# Mutating a minibinder against ADP-ribosylation/crystallin J1

The target is ADP-ribosylation/crystallin J1 from Paenibacillaceae, possibly a single domain of it: MKTLFRPVGLIEMKLILDLELNGFPPRLPEQPIFYPVLNQAYADQIALEWNTKDKVFGSVGFVTEFNVASPFIDKYEEQIVGSRNHNELWIPAEDLEELNNNIEGQIKIVNVFYGSNYKGLTPELTIFEDKNPKEQFIIWKEILDYNSMDFYCEIKDNWKYIYMNFAFWKKTEFIEFGITDATKSEVLSTMKEYWNDHFPQTKLFEGNSEKN

The starting binder is a helical miniprotein of 75 residues: MTKEEIASQILFLFRVLLRMAKQSGFDKEEFKEFLENAEKLVKEFKEKIGDDEEDKEKLKQFEKIAKKFKKILEN

Here is the predicted structure of the unmutated complex.
């Protein structure tokens, strides 16, 4: 089993979630090579320095981690790109379906970097319609305030958007909306508790240690 | 019913409608019945709310979503 990483943008992350965290979406015709990397620090650098600055990636870099069966993955040689910590594999696009079949467990987020222009995605045909990530959190708080059973049920139907935004909410201040840090922490703690009940096998990424 | 109970039932019906809309060949008569019930509850919610800005925003959201489900029914 080999552990690999891949920095992805907003749309690719959504497509991974649509595949239930079990695989990567097909490559575009102009992208003949799939580029997983061998260490997280390299993936973090790509996500931070490139994905956050480019609206094509949705101004966000999700760092994914996944494990691949050794019999499949050992046929690809490591490529050093630049310095010695920049090791990657070059997997032809036509091999991607077989790669997905050899992923062991779920793909998971191990880091995320939100650019200043991050606008996120909205769940269509839900109470969150046309709401940005900050506004989505305010609605989550309002649902919890009046009915914890509705809050519990909405998590199951909107889990993909929670998965993408949980770390964003943890690092974002909502005081301008009348939401104190204590209230924010209570809402997120309850969301995590109910998430773990719905999805015991899938951990939310909460972000790195906050300064405060 | 209280406004909170009405809102809870609207959210429940929207979840049912969304799940039906994702199914190929969903039952249009059943969809219409659930949508009509949701529209009735949205009107009742409107009658129960006062001047609270959060309630007014919630009402606008309910009306928007019900309208989009109606467009799905009409194809």
């Amino acid at each position: 089993m080999k552990t690999l990483f891949r920095p992805v943008g907003l749309i690719e992350m959504k497509l991974i979630l649509d595949l239930e965290l079990n695989g990567f979406p097909p490559r575009l015709p102009e992208q003949p090579i799939f580029y997983p990397v061998l260490n997280q620090a390299y993936a973090d650098q790509i996500a931070l320095e490139w994905n956050t600055k480019d609206k094509v990636f949705g101004s966000v870099g999700f760092v994914t981690e996944f494990n691949v069966a050794s019999p499949f993955i050992d046929k690809y040689e490591e490529q050093i790109v630049g310095s010695r910590n920049h090791n990657e594999l070059w997997i032809p696009a036509e091999d991607l379906e077989e790669l997905n079949n050899n992923i062991e467990g779920q793909i998971k987020i191990v880091n995320v970097f939100y650019g200043s222009n991050y606008k996120g995605l909205t769940p269509e045909l839900t109470i969150f319609e046309d709401k940005n990530p900050k506004e989505q959190f305010i609605i989550w708080k309002e649902i919890l305030d009046y009915n914890s059973m509705d809050f519990y049920c909405e998590i199951k139907d909107n889990w993909k958007y929670i998965y993408m935004n949980f770390a964003f909410w943890k690092k974002t201040e909502f005081i301008e909306f009348g939401i104190t840090d204590a209230t924010k922490s209570e809402v997120l703690s309850t969301m995590k508790e109910y998430w773990n009940d719905h999805f015991p096998q899938t951990k939310l990424f909460e972000g790195n240690s906050e300064k405060n | 019913m209280t406004k909170e109970e009405i809102a809870s039932q609207i959210l429940f019906l929207f979840r049912v409608l969304l799940r039906m809309a994702k199914q190929s060949g969903f039952d249009k008569e059943e969809f219409k019945e659930f949508l009509e019930n949701a529209e009735k509850l949205v009107k009742e919610f409107k009658e129960k709310i006062g001047d609270d800005e959060e309630d007014k925003e919630k009402l606008k959201q309910f009306e928007k979503i019900a309208k989009k489900f109606k467009k799905i029914l009409e194809n």

The target site combines a loop, Leu125 to Lys131, with a helical stretch bearing Glu142, Tyr146, Asp150, Glu154 and Asp157. The binder meets it mainly with helices 1 and 3. Below, residues numbered above 75 are the target's and the rest are the binder's. All structures and binding outcomes here are computed, and none is measured in an experiment.

## Lys68 to Phe

Q: The binder's Lys68, in helix 3, lies against the target's Leu125 and forms a salt bridge with Glu129. What happens with Phe here?

A: The variant is far less likely to bind, by the model, and has no reliable placement on the target. Phe cannot pair with Glu129, which may explain the loss. The starting design remains the current lead.

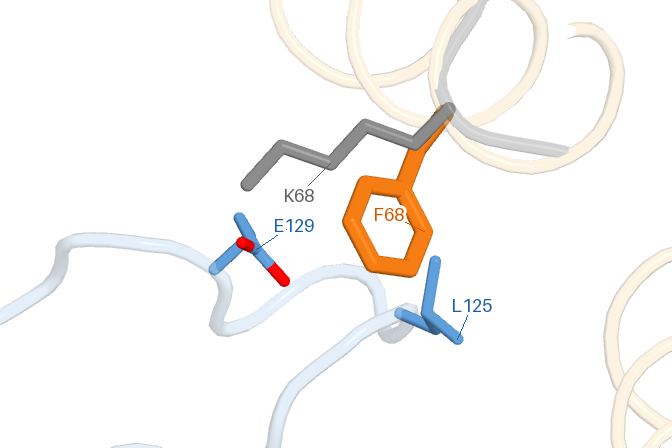
Lys68 to Phe, overlaid on the starting pose near Leu125 and Glu129, with the old side chain gray, the new one orange and target residues blue. Only one of the repeated predictions is pictured each time, with dashes for its possible hydrogen bonds; the text follows the consensus of the predictions, so the two can differ.

## Glu54 to Arg

Q: Glu54, in helix 3, sits close to the target's similarly charged Glu142. What does Arg do?

A: Predicted binding is greatly improved. Arg54 rests against Glu142 and forms a salt bridge with it, so relief of charge repulsion is a likely reason. This variant becomes the current lead.

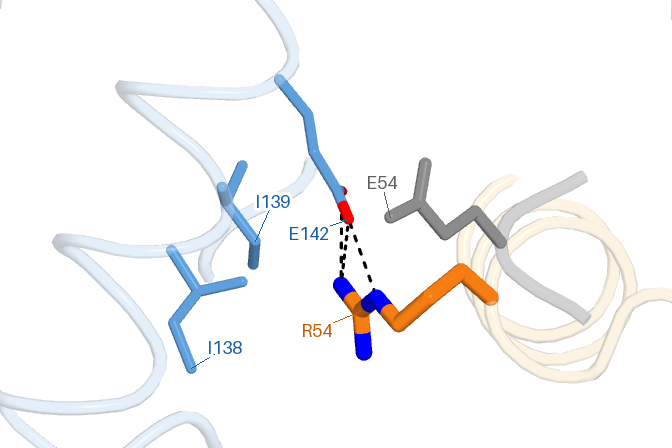
Glu54 to Arg, with the target's Ile138, Ile139 and Glu142.

## Glu4 to Lys and Lys58 to Met

Q: Glu4 in helix 1 and Lys58 in helix 3 both touch the target's Tyr146, and Lys58 also pairs with Glu142. How do Lys4 and Met58 fare?

A: The variant ranks higher. Lys4 keeps the Tyr146 contact and hydrogen-bonds to the backbone of Asp145. Met58 nestles among Ile127, Ile139, Glu142 and Tyr146, a largely nonpolar patch that plausibly suits its flexible, oily side chain. Neither mutation can be credited alone. Both join Arg54 in the current lead.

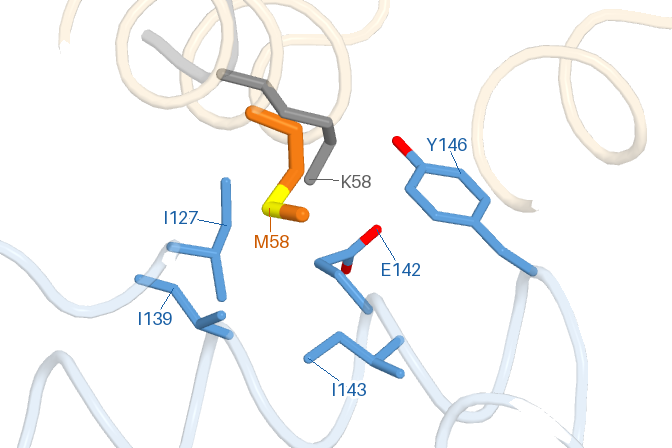
Lys58 to Met, with the target's Ile127, Ile139, Glu142, Ile143 and Tyr146.

## Leu11 to Lys and Leu18 to Trp

Q: In helix 1, Leu11 contacts the target's Ile127, Ile143 and Asp150, while Leu18 meets Leu125. What follows from Lys11 with Trp18?

A: Predicted affinity is much lower, and the model finds no dependable arrangement of the complex. Burying a charge between isoleucines could be costly, as could crowding Leu125 with a large ring. The current lead stands.

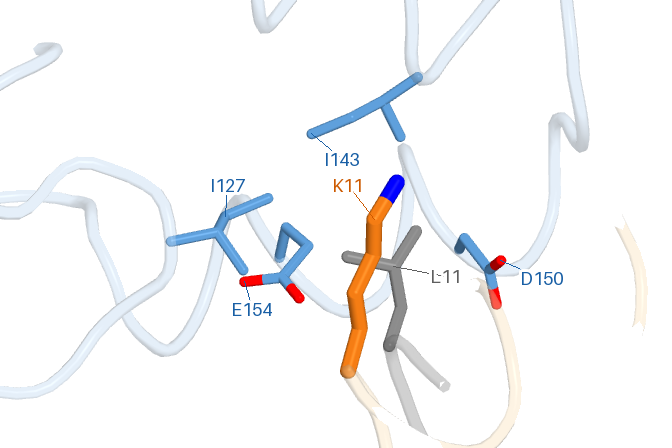
Leu11 to Lys, with the target's Ile127, Ile143, Asp150 and Glu154.

## Asp55 to Tyr and Lys68 to Tyr

Q: Asp55, in helix 3, hydrogen-bonds to the target's Tyr146 and lies near the acidic Glu142. Lys68 touches Leu125 and pairs with Glu129. What if both become Tyr?

A: This variant ranks far lower and is dropped. Its position on the target is too uncertain to read contacts from. The result resembles that of Phe68, although Tyr55 may contribute too.

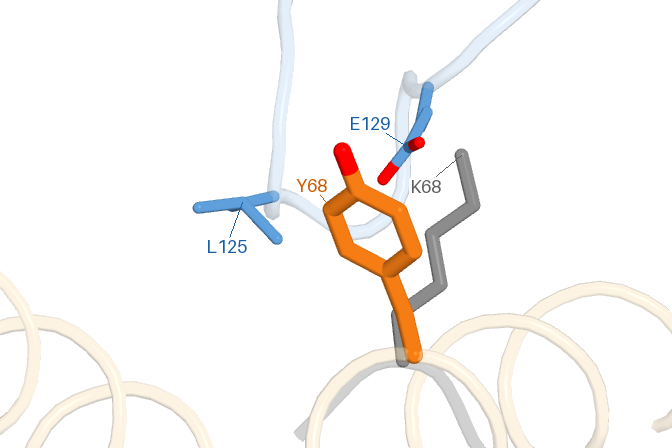
Lys68 to Tyr, with the target's Leu125 and Glu129.

## Gln61 to Met and Lys68 to Leu

Q: Gln61, in helix 3, hydrogen-bonds to the target backbone at Ile127 and Glu129, while Lys68 pairs with the Glu129 side chain. How do Met61 and Leu68 compare?

A: Predicted binding is sharply reduced. Met61 touches Ile127 and Ile139, and Leu68 still meets Leu125 and Glu129, but the hydrogen bonds and salt bridge are gone. Nonpolar contact apparently cannot replace these polar links to the loop. The current lead keeps Gln61 and Lys68.

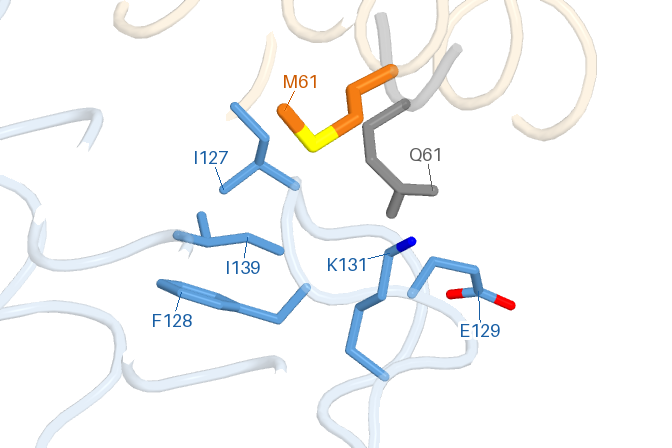
Gln61 to Met, with the target's Ile127, Phe128, Glu129, Lys131 and Ile139.

## Phe62 to Ala and Leu73 to Tyr

Q: In helix 3, Phe62 leans on the target's Ile127, and Leu73 has no lasting target contact. What do Ala62 and Tyr73 change?

A: Predicted binding is essentially unchanged. Ala62 only grazes Ile127, and Tyr73 makes no consistent contact. The Phe62 ring seems dispensable, perhaps because other binder residues also cover Ile127. Neither mutation is adopted.

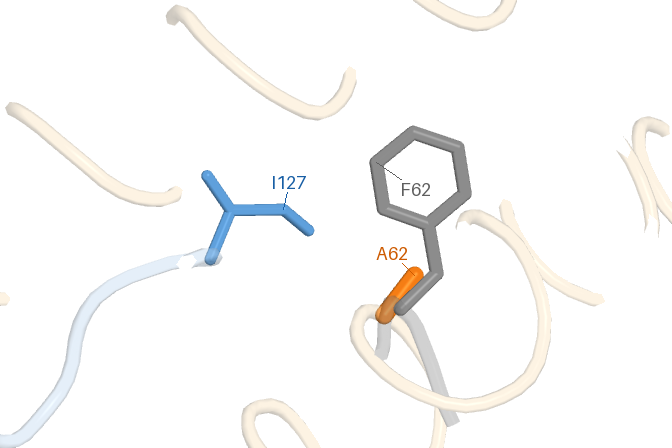
Phe62 to Ala, with the target's Ile127.

## Phe69 to Leu

Q: Phe69, in helix 3, just brushes the target's Leu125 in the current lead. What is the effect of Leu?

A: The variant ranks about level, so Phe69 stays. Leu69 loses that faint contact, while the binder's Lys22 now reaches Leu125 and Glu57 loses its salt bridge with Lys131. Position 69 appears peripheral.

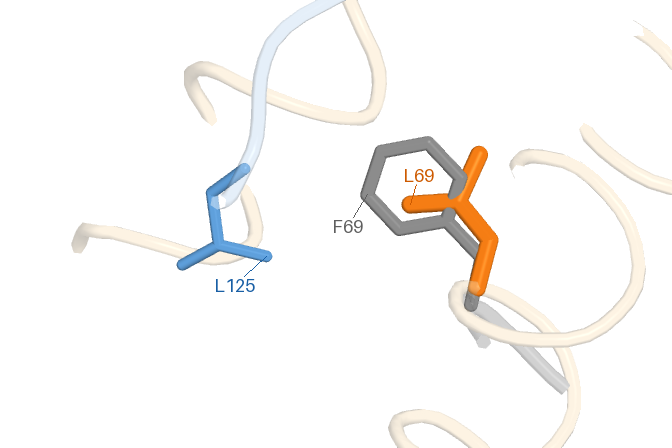
Phe69 to Leu, with the target's Leu125.

## Ala7 to Val and Met58 to Leu

Q: Ala7, in helix 1, touches the target's Tyr146, and Met58 spans Ile127, Ile139, Glu142 and Tyr146. How do Val7 and Leu58 perform?

A: The pair is less likely to bind, by the model, and is set aside. Val7 still meets Tyr146, but Leu58 no longer reaches Ile139 or Glu142. Branched Leu may fill this patch less well than Met, though Val7 could also be responsible, since several helix 1 contacts disappear.

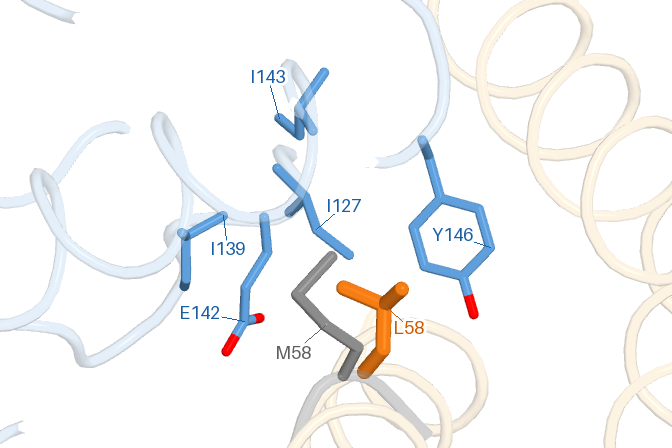
Met58 to Leu, with the target's Ile127, Ile139, Glu142, Ile143 and Tyr146.

## Lys4 to Gln and Leu18 to Ile

Q: Lys4 touches the target's Tyr146 and hydrogen-bonds to the Asp145 backbone, while Leu18 rests on Leu125. What about Gln4 with Ile18?

A: Predicted affinity is about the same. Gln4 loses the hydrogen bond but stays against Tyr146, and Ile18 still meets Leu125. Neither that bond nor a positive charge at position 4 appears essential. The current lead is retained.

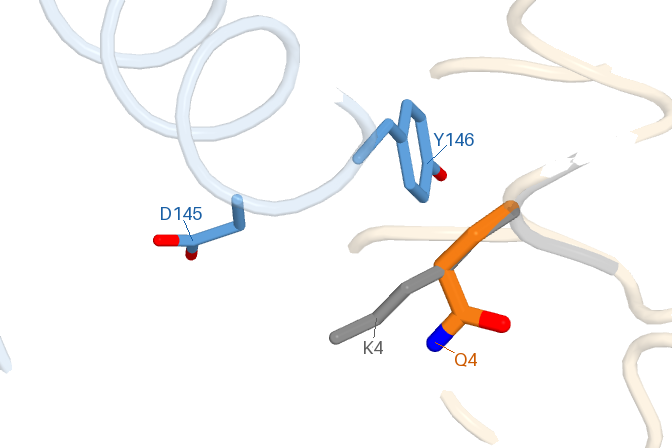
Lys4 to Gln, with the target's Asp145 and Tyr146.

## Lys4 to Phe and Arg54 to Glu

Q: Lys4 contacts the target's Asp145 and Tyr146. Arg54 pairs with Glu142, lies near the positive Lys141, and hydrogen-bonds to the backbone of Phe177 and Gly178. What do Phe4 and Glu54 bring?

A: Predicted binding is reduced. Phe4 keeps only the Tyr146 contact. Glu54 gains a salt bridge with Lys141 but sits near both Glu142 and Asp145. Renewed repulsion fits the earlier result at position 54, although Phe4 is not tested separately. Both mutations are discarded.

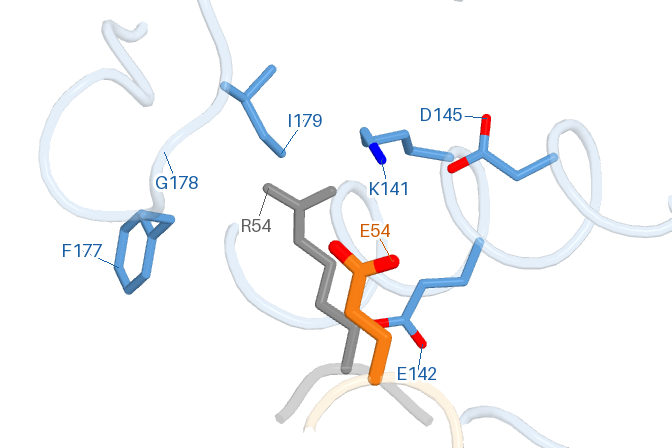
Arg54 to Glu, with the target's Lys141, Glu142, Asp145, Phe177, Gly178 and Ile179.

## Arg19 to Lys and Arg54 to His

Q: Arg19, in helix 1, forms a salt bridge with the target's Asp157, as Arg54 does with Glu142. What happens with Lys19 and His54?

A: The ranking hardly moves, and the current lead stays. Lys19 makes no lasting contact, while His54 lies against Ile138 and Glu142 and hydrogen-bonds to the Phe177 backbone. Both salt bridges seem expendable, suggesting that the earlier gain at position 54 comes largely from removing Glu.

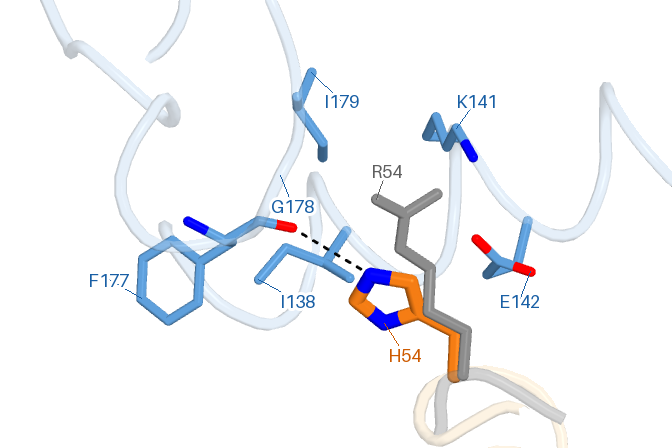
Arg54 to His, with the target's Ile138, Lys141, Glu142, Phe177, Gly178 and Ile179.

## Lys4 to Arg and Arg15 to Glu

Q: Lys4 contacts the target's Asp145 and Tyr146. Arg15, in helix 1, touches Cys153 and forms salt bridges with Asp150 and Glu154. How do Arg4 and Glu15 fare?

A: The model rates this variant far less likely to bind, and it is not kept. Arg4 retains Tyr146 but loses the backbone bond. Glu15 forfeits the salt bridges and lies near Asp157. Reversing the charge against this acidic stretch is the likelier cause, though the mutations are not separated.

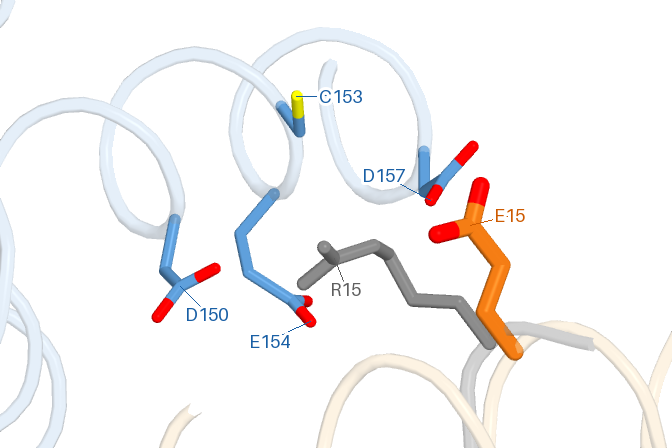
Arg15 to Glu, with the target's Asp150, Cys153, Glu154 and Asp157.

## Arg54 to Ile and Lys64 to Ala

Q: Arg54 pairs with the target's Glu142, while Lys64, in helix 3, touches Glu129 and pairs with Asp130. What results from Ile54 with Ala64?

A: Predicted affinity holds roughly steady. Ile54 settles against Ile138 and Glu142, and Ala64 loses touch with the target. Position 54 again seems to accept a side chain that is not acidic, and the Asp130 salt bridge looks optional. The current lead is unchanged.

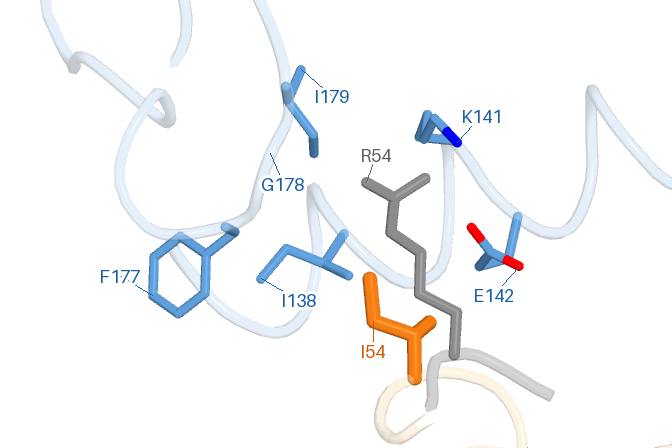
Arg54 to Ile, with the target's Ile138, Lys141, Glu142, Phe177, Gly178 and Ile179.

## Ala7 to Glu and Phe12 to Asn

Q: In helix 1, Ala7 touches the target's Tyr146 and Phe12 skims Asp150. What do Glu7 and Asn12 do?

A: Predicted binding is much the same, and neither is carried forward. Glu7 maintains contact with Tyr146, while Asn12 has no steady partner. Position 7 evidently has room for a longer side chain, and Phe12 probably adds little.

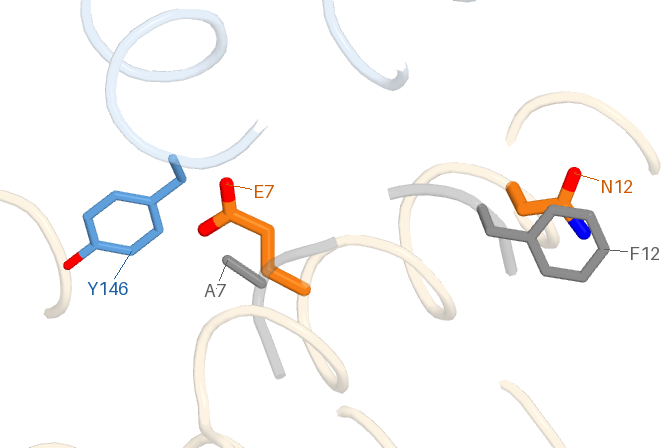
Ala7 to Glu and Phe12 to Asn, with the target's Tyr146.

## Ser8 to Thr and Asp55 to Tyr

Q: Ser8, in helix 1, touches the target's Asn147 and hydrogen-bonds to Asp150. Asp55 hydrogen-bonds to Tyr146. How does Thr8 with Tyr55 compare?

A: It ranks far lower and is not adopted. Thr8 hydrogen-bonds to Asn147 and Asp150, but Tyr55 scarcely reaches Tyr146, and the binder's Arg15 trades Asp150 for Asp157. The contacts do not clearly explain so large a drop. Tyr55 is suspect because both variants containing it fare poorly, but it is never tested alone.

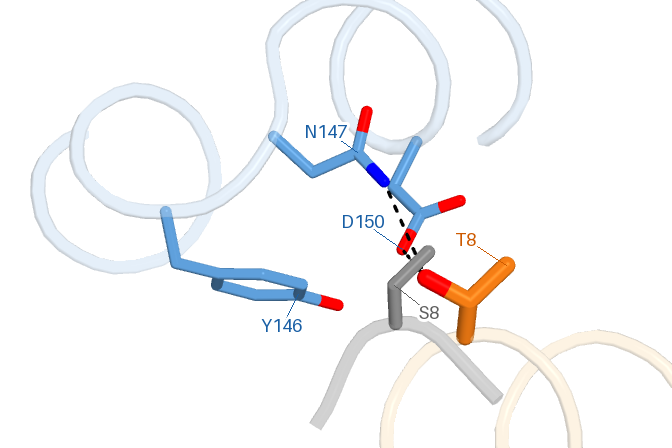
Ser8 to Thr, with the target's Tyr146, Asn147 and Asp150.

## What this target wants from a binder

The best design overall carries Glu4 to Lys, Glu54 to Arg and Lys58 to Met. It ranks far higher than the start, and its interface is predicted with confidence.

Its sequence is: MTKKEIASQILFLFRVLLRMAKQSGFDKEEFKEFLENAEKLVKEFKEKIGDDERDKEMLKQFEKIAKKFKKILEN

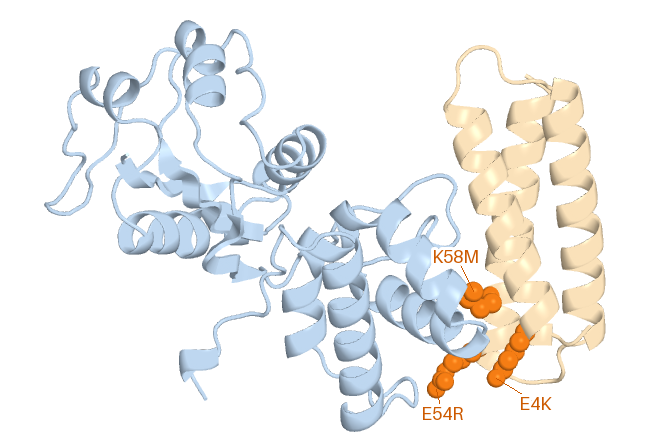
The whole final complex, with the target pale blue, the binder pale orange and side chains that differ from the start as orange spheres.

The predictions favor a nonpolar center on the binder: Leu11 against the target's Ile127 and Ile143, flexible Met58 between Ile127, Ile139 and Tyr146, and Leu or Ile at position 18 beside Leu125. Around it they favor Lys68 paired with Glu129, Arg15 facing Asp150 and Glu154, and Gln61 bonded to the loop backbone. Ser8 and Asp55 are sensible small polar residues to retain. Much of this evidence comes from paired mutations, so individual roles remain inferences.

Position 54, beside Glu142, accepts Arg, His or Ile in these models, and positions 19, 62, 64, 69 and 73 tolerate the changes tried. The predictions argue against acids at 54 or 15 and against replacing Lys68 with an aromatic or nonpolar residue. More tentatively, they disfavor a charge at 11 and bulky rings at 18 or 55.